# Design review: a minibinder against an HTH iclR-type domain-containing protein

The target is an HTH iclR-type domain-containing protein from Aeromicrobium.

Target sequence: MTTKTATKKTATTAPKTLKDAATAGAVRLFRQRKNGTLRSLPYLSPGSDQRTQAEAVAARRDKGETAASIADDLNLSIATVRRMITNLLLAQQIENGEHADRYTPGETKVVISTVGEDAA

Starting binder sequence: SSYYYESEEELEAMVSLVLSRLRKKGLNYSEEEVERAIKRAYKEKGRPYYSIESLLEAVEKILKAQ

Here is the predicted structure of the unmutated complex.
């Protein structure tokens, strides 16, 4: 009997933690909006250009520069400047081991928050 | 609402980060204590912190003074 070869590869080689999976680019991160749709979130890997830019923006905000001033200087929207900050914080949370319960080895999609869970 | 943070998402992230960092130091404050200390630190500074290291230092001083 020629059986199907649909034996799926299990996650034996998948990263064991969210931090490792995010660092390896093995997962896409999402936040669930209140209306149920998903917003894609970047993972700002330590040392990447995006991480370095977000760290620089955070440092300027910490010194008292406004998001509007930084946005004007960098030719970005205010929303983009604010998002750089929240993306940086998310990366730091993951590096500290937070959100680990949202990851199952072998999955490629990780939802950081969902409607009706700790959203308040 | 607080005028010293731009979104609940930012505040929530900072509370989580500070709580995690304090626990790694063996300091087990409640989430409520940490949130109050963060808000007080923001108020004393007159604006939010965006450096976790600076915020942690300020929060530790506030919590130790209780």
């Amino acid at each position: 009997m020629t059986t199907k070869t649909a034996t799926k590869k299990t996650a034996t080689t998948a990263p064991k933690t969210l931090k490792d999976a995010a660092t390896a680019g093995a997962v896409r991160l999402f936040r669930q909006r209140k209306n149920g749709t998903l917003r894609s979130l970047p993972y700002l890997s330590p040392g990447s250009d995006q991480r370095t830019q977000a760290e620089a923006v955070a440092a300027r905000r910490d010194k008292g520069e406004t998001a509007a001033s930084i946005a004007d200087d960098l030719n970005l929207s205010i929303a983009t400047v604010r998002r750089m900050i929240t993306n940086l914080l998310l990366a730091q949370q993951i590096e500290n081991g937070e959100h680990a319960d949202r990851y199952t080895p072998g999955e490629t999609k990780v939802v950081i928050s969902t409607v009706g869970e700790d959203a308040a | 609402s607080s005028y010293y943070y731009e979104s609940e998402e930012e505040l929530e992230a900072m509370v989580s980060l500070v709580l995690s960092r304090l626990r790694k130091k063996g300091l087990n404050y409640s989430e409520e204590e940490v949130e109050r200390a963060i808000k007080r630190a923001y108020k004393e500074k007159g604006r939010p912190y965006y450096s976790i290291e600076s915020l942690l230092e300020a929060v530790e001083k506030i919590l130790k003074a209780q």

Every structure and effect described here is computed by a predictive model, not measured.

1. The first trial models Lys45→His, which appears to impair binding severely relative to the starting design, the initial reference. Lys45, in the binder's second helix, forms a salt bridge with target Asp62 and hydrogen bonds to its backbone. The variant has no reliable bound structure, but histidine, being shorter and mostly uncharged, probably cannot supply both interactions.

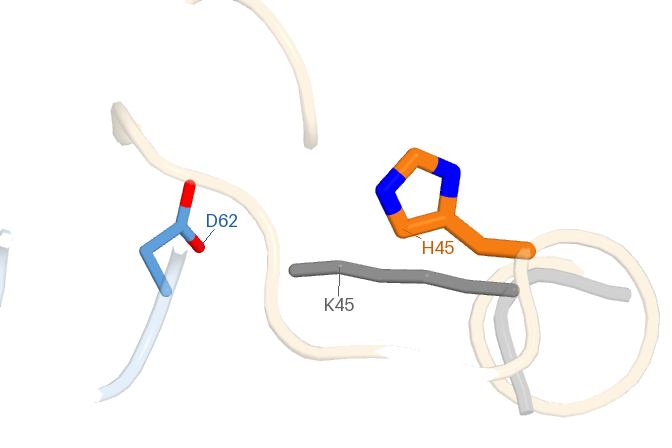
Lys45→His overlaid on the reference pose, with the old side chain in gray, the new one in orange and target Asp62 in blue. Here and below, any dashes link polar atoms that lie close in one sampled model; the text follows the consensus of the predictions, so the two can differ.

2. The binder with Glu9→Leu + Tyr50→Phe is predicted to underperform the reference by a wide margin. In the reference, first-helix Glu9 pairs with target Arg31 and rests on Thr86, while the binder's loop residue Tyr50 lies against target Ala58, Arg61, Asp62 and Ile85 and hydrogen bonds to Arg61. The mutations remove a charge and a hydroxyl together, and with no dependable model of the complex, their effects cannot be separated.

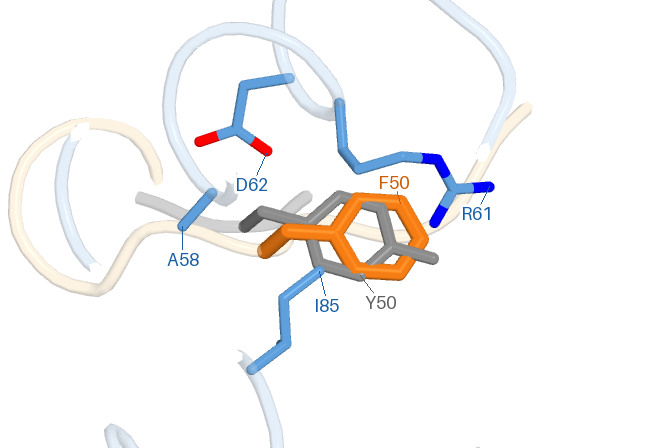
Tyr50→Phe beside target Ala58, Arg61, Asp62 and Ile85.

3. After Glu9→Arg + Pro48→Gly, the binder shows a large loss in predicted affinity. Arginine puts a positive charge where Glu9 faces target Arg31. Binder Pro48 only grazes target Asp62, but glycine could loosen its loop. Either change might explain why the variant cannot be placed with confidence.

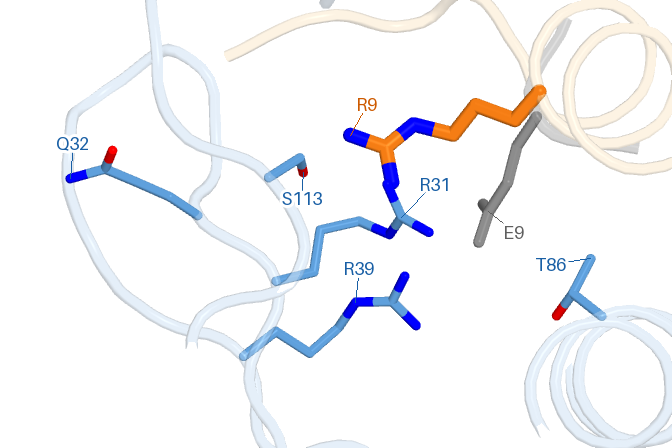
Glu9→Arg overlaid on the reference pose, near target Arg31, Arg39 and Thr86.

4. Modeled here is Tyr50→Pro, and it appears to weaken binding greatly. Besides burying its ring against the target, Tyr50 uses its backbone to hydrogen bond to target Asp62. Proline has neither an aromatic ring nor an amide hydrogen, and it constrains the loop, which may be why no convincing complex emerges.

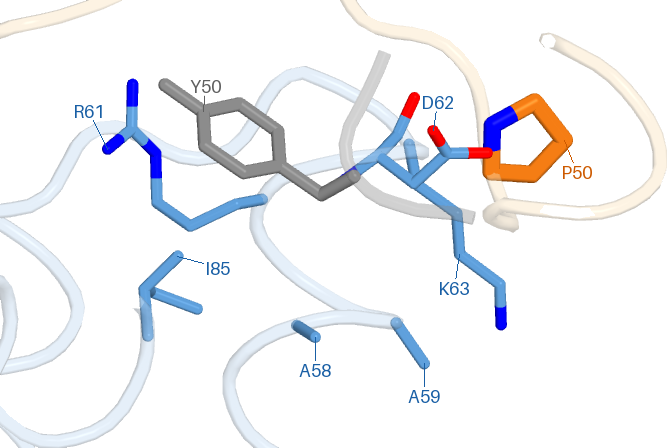
Tyr50→Pro overlaid on the reference pose, near target Ala58, Arg61, Asp62 and Ile85.

5. The binder with Leu17→Lys falls far short of the reference in predicted binding. Leu17, in the first helix, sits against target Gln92 and Gln93. The variant's placement is uncertain, but the result suggests that this patch, though polar, suits a compact nonpolar side chain better than a flexible charged one.

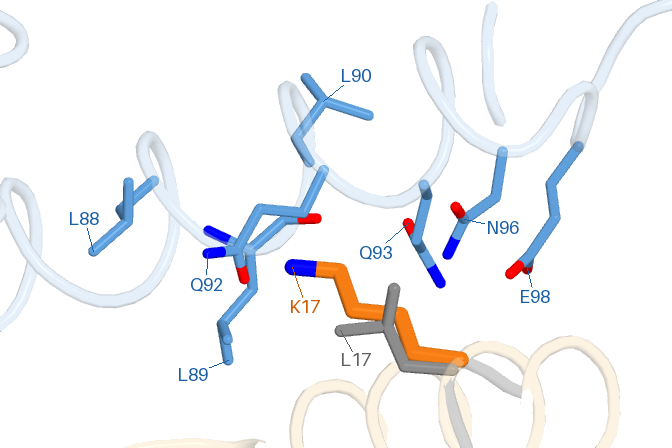
Leu17→Lys overlaid on the reference pose, near target Leu89, Gln92 and Gln93.

6. After Glu12→Leu + Ser51→Gln, the binder shows a gain in predicted affinity and becomes the reference. In the loop, Gln51 keeps serine's backbone hydrogen bond to target Asp62 and adds packing against Ala58, Ala59 and Asp62. Binder position 12 has no consistent contact before or after, so the new packing is a plausible cause, though neither mutation is tested alone. Elsewhere, binder Glu9 leaves target Thr86, and binder Lys24 trades its hydrogen bond to target Asn96 for packing.

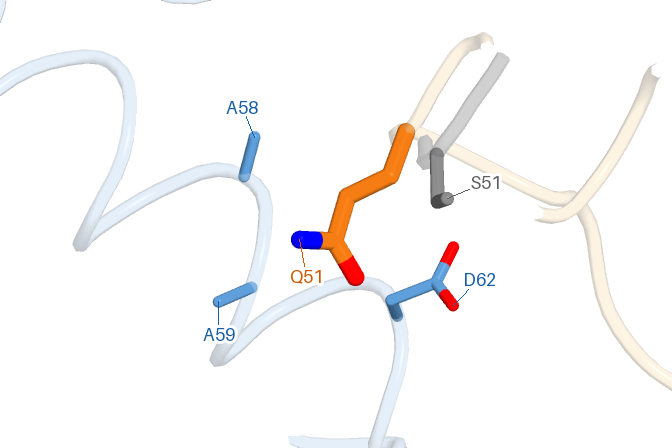
Ser51→Gln beside target Ala58, Ala59 and Asp62.

7. This trial models Tyr50→Phe + Gln51→Ile, which appears to impair binding sharply. The pair removes the hydroxyl available to target Arg61 and sets a branched, nonpolar side chain where glutamine meets target Ala58, Ala59 and Asp62. No trustworthy bound structure results, so the contacts cannot show what drives the loss in this sequence.

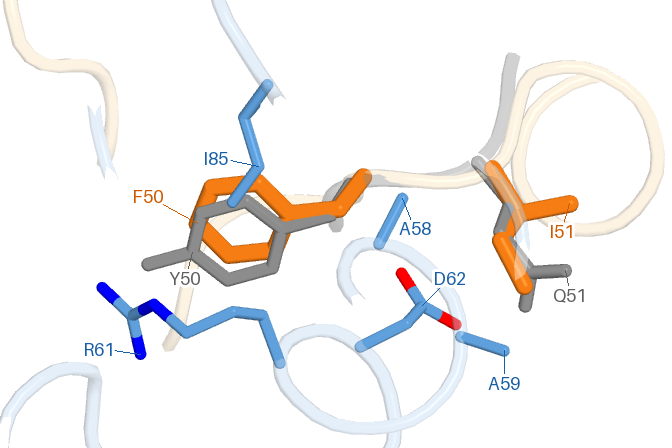
Tyr50→Phe + Gln51→Ile beside target Ala58, Ala59, Arg61, Asp62 and Ile85.

8. The binder with Ala13→Asn + Met14→Leu is expected to bind far more weakly than the reference. Both original residues lie in the first helix and press against target Leu89. Asparagine brings a larger, polar group to that hydrophobic contact, and leucine is less adaptable than methionine. Either could spoil the fit, and the variant finds no clear placement.

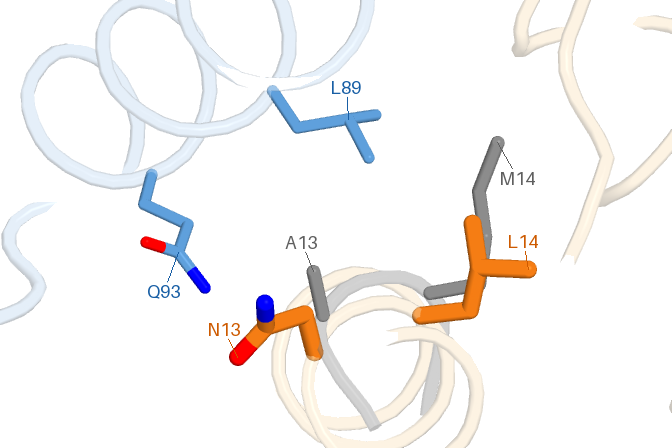
Ala13→Asn + Met14→Leu overlaid on the reference pose, near target Leu89 and Gln93.

9. After Tyr50→Leu, computed affinity drops far below that of the reference. Tyr50 covers target Ala58 and Arg61 and hydrogen bonds to the latter, whereas the leucine variant gives no reliable complex. Hydrophobicity alone seems insufficient here, perhaps because a flat ring lies better along an arginine.

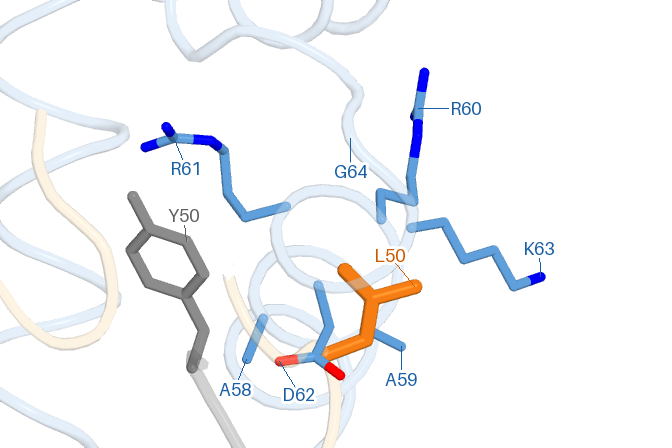
Tyr50→Leu overlaid on the reference pose, near target Ala58, Arg61 and Asp62.

10. What is modeled next is Glu9→Leu + Arg21→Leu + Tyr50→Phe, and it appears to enhance binding, making this the new reference. Phe50 gives up the hydrogen bond to target Arg61 but lies against Ala58, Arg61 and Ile85 and keeps its backbone bond to Asp62. Binder Leu9 touches target Asp118, where Glu9 by now has no stable partner. Binder Leu21 takes over arginine's contact with target Asn96, to which binder Lys24 hydrogen bonds again. Two of these mutations fare badly in trial 2, so their effect evidently depends on one or more of the binder's Leu12, Leu21 and Gln51.

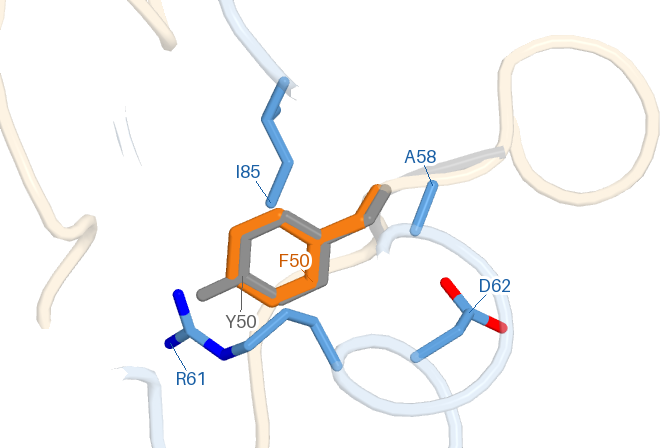
Tyr50→Phe with target Ala58, Arg61, Asp62 and Ile85.

11. The binder with Leu21→Gln + Lys24→Asn + Gln51→Asn is predicted to trail the reference badly. Positions 21 and 24 now only brush target Asn96, losing their packing and the lysine's hydrogen bond. Binder Asn51 scarcely reaches target Asp62 and no longer covers Ala58 or Ala59. Two separate patches thin out at once, and either may account for the loss.

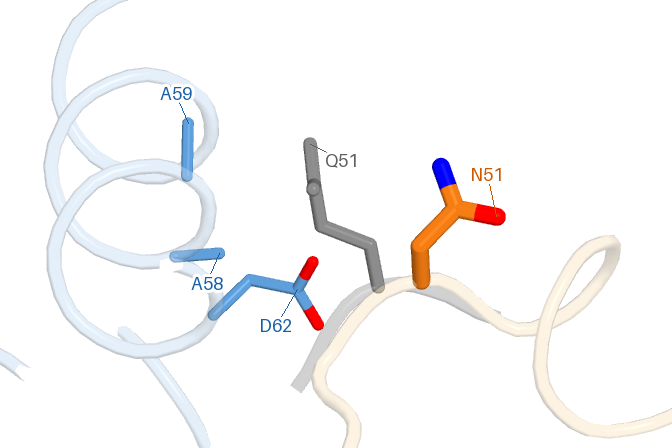
Gln51→Asn beside target Ala58, Ala59 and Asp62.

12. After Gln51→Phe, the binder shows a steep loss in predicted affinity. Glutamine fits against target Ala58, Ala59 and Asp62, while the variant has no well-defined bound position. A rigid ring is probably too bulky for this spot on the target helix.

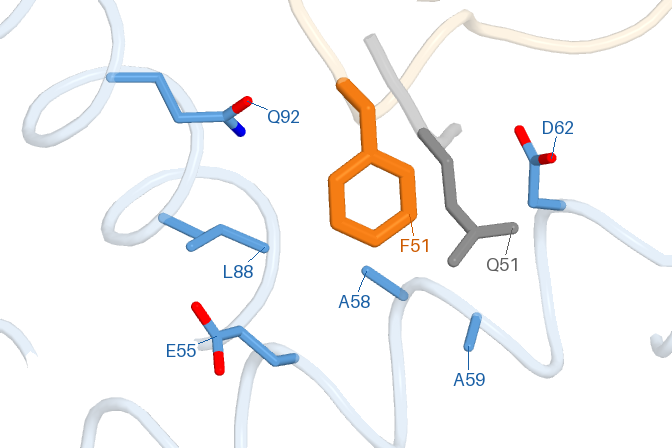
Gln51→Phe among target Glu55, Ala58, Ala59 and Asp62.

13. The modeled mutation is Tyr49→Phe, and it appears to leave binding essentially unaffected, so the reference keeps Tyr49. Either ring at this loop position only skims target Asp62, suggesting that the hydroxyl matters little. Nearby changes may offset one another: binder Phe50 and Ser54 gain contacts with target Asp62, while binder Arg47 loses a hydrogen bond to the backbone of target Lys63.

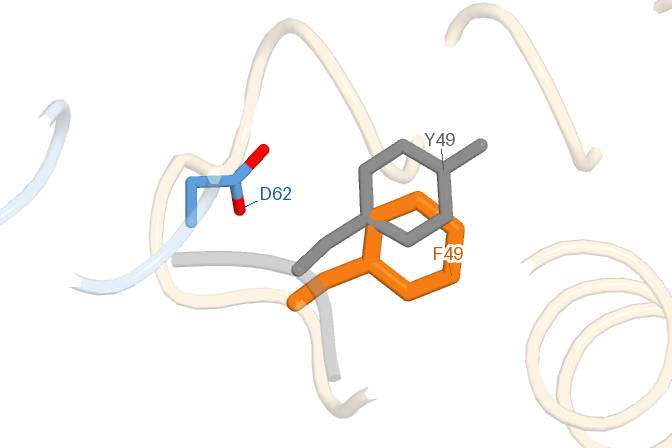
Tyr49→Phe beside target Asp62.

14. The binder with Gln51→Ile is predicted to outbind the reference by a wide margin and replaces it. Ile51 still covers target Ala58, Ala59 and Asp62, although its backbone hydrogen bond is gone. The binder shifts, so that its Glu6 gains packing against target Arg82 and a hydrogen bond to Thr86, and its Glu10 meets target Ile85. A compact, branched side chain may suit the two alanines and help seat the first helix. The same Phe50 and Ile51 do poorly in trial 7, where the only differences are Glu9 and Arg21, so the benefit seems to need Leu9, Leu21 or both.

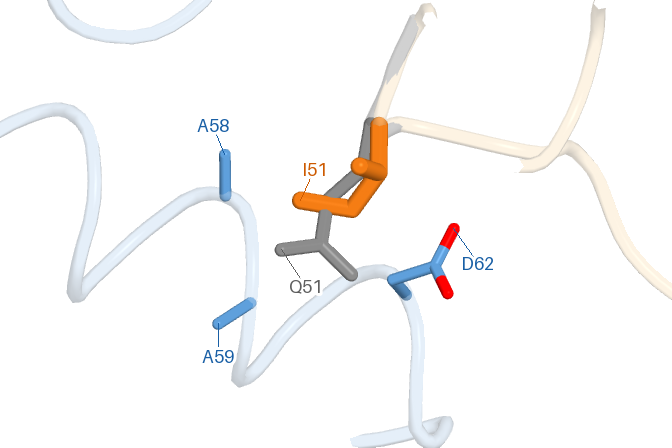
Gln51→Ile beside target Ala58, Ala59 and Asp62.

15. After Glu6→Gln + Leu9→Phe + Glu10→Ile, the binder shows a large loss in expected affinity. Glu6 forms a salt bridge with target Arg39, hydrogen bonds to Thr86 and lies against Arg82 and Arg83, whereas Gln6 retains only the Arg82 contact. Binder position 9 moves from target Arg31 to Thr86, and position 10 exchanges target Ile85 for Thr86 while keeping Leu89. Removing two acids near an arginine-rich surface is a likely cost, but no mutation is isolated.

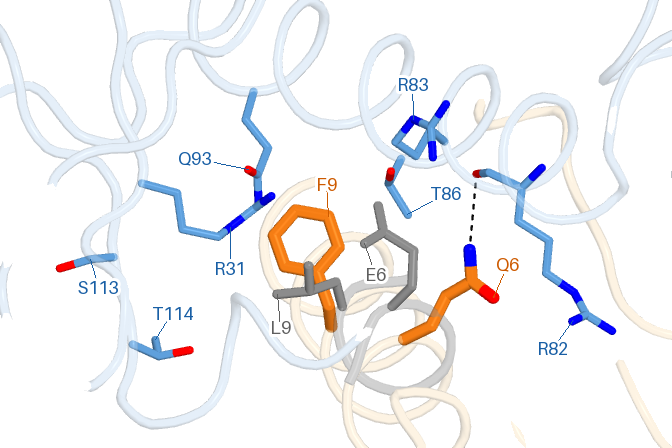
Glu6→Gln + Leu9→Phe near target Arg31, Arg82, Arg83 and Thr86.

16. Modeled in this case is Ile51→Met, which appears to impair binding greatly, so Ile51 stays. Methionine touches the same target residues, Ala58, Ala59 and Asp62, and even restores the backbone hydrogen bond, so local contacts do not explain the loss. Farther away, binder Glu6 gains salt bridges to target Arg61 and Arg82 but loses the Arg82 packing and Thr86 hydrogen bond acquired in trial 14. This hints that position 51 influences how the whole binder sits.

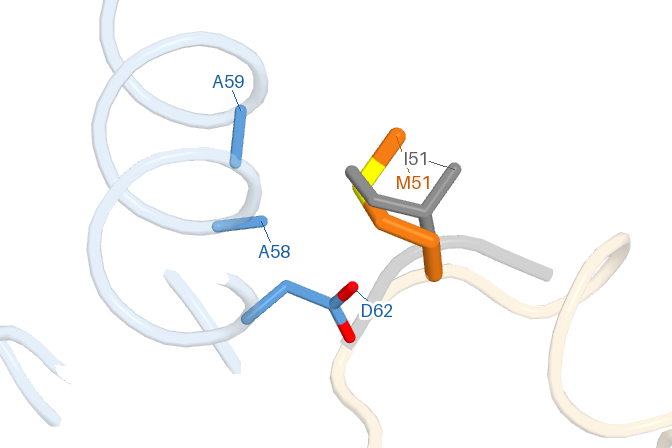
Ile51→Met beside target Ala58, Ala59 and Asp62.

The best design overall comes from trial 14. It carries Glu9→Leu + Glu12→Leu + Arg21→Leu + Tyr50→Phe + Ser51→Ile, has a confidently modeled interface, and is predicted to bind far better than the start.

Final binder sequence: SSYYYESELELLAMVSLVLSLLRKKGLNYSEEEVERAIKRAYKEKGRPYFIIESLLEAVEKILKAQ

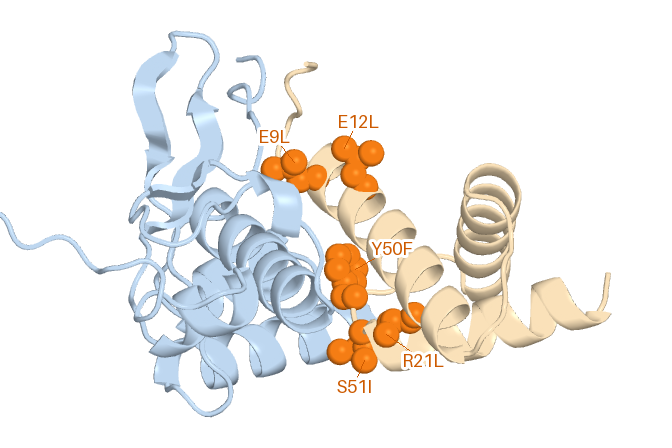
The final complex, with the target in pale blue, the binder in pale orange and the side chains that differ from the start as orange spheres.

Around target Ala58 to Asp62, the predictions favor an aromatic ring at binder position 50, isoleucine at 51, and Lys45 to pair with the aspartate, whose backbone also accepts a hydrogen bond from binder Arg47. Phe50 and Ile51 are favored in the company of Leu9 and Leu21, so these four are best carried together. Position 49 accepts either tyrosine or phenylalanine.

Along the binder's first helix, the favored design has an acid at position 6 among the target's arginines, Glu10 against target Ile85 and Leu89, nonpolar Ala13 and Met14 on target Leu89, and Leu17 against target Gln92 and Gln93. Farther along, binder Ser16 hydrogen bonds to target Glu98, while binder Ser20, Leu21 and Lys24 surround target Asn96.

In the binder, the predictions disfavor lysine at 17, histidine at 45, proline or leucine at 50, and phenylalanine or methionine at 51. On the weaker evidence of combined mutations, they also discourage neutralizing positions 6 and 10, altering the pair at 13 and 14, and giving up the contacts with target Asn96.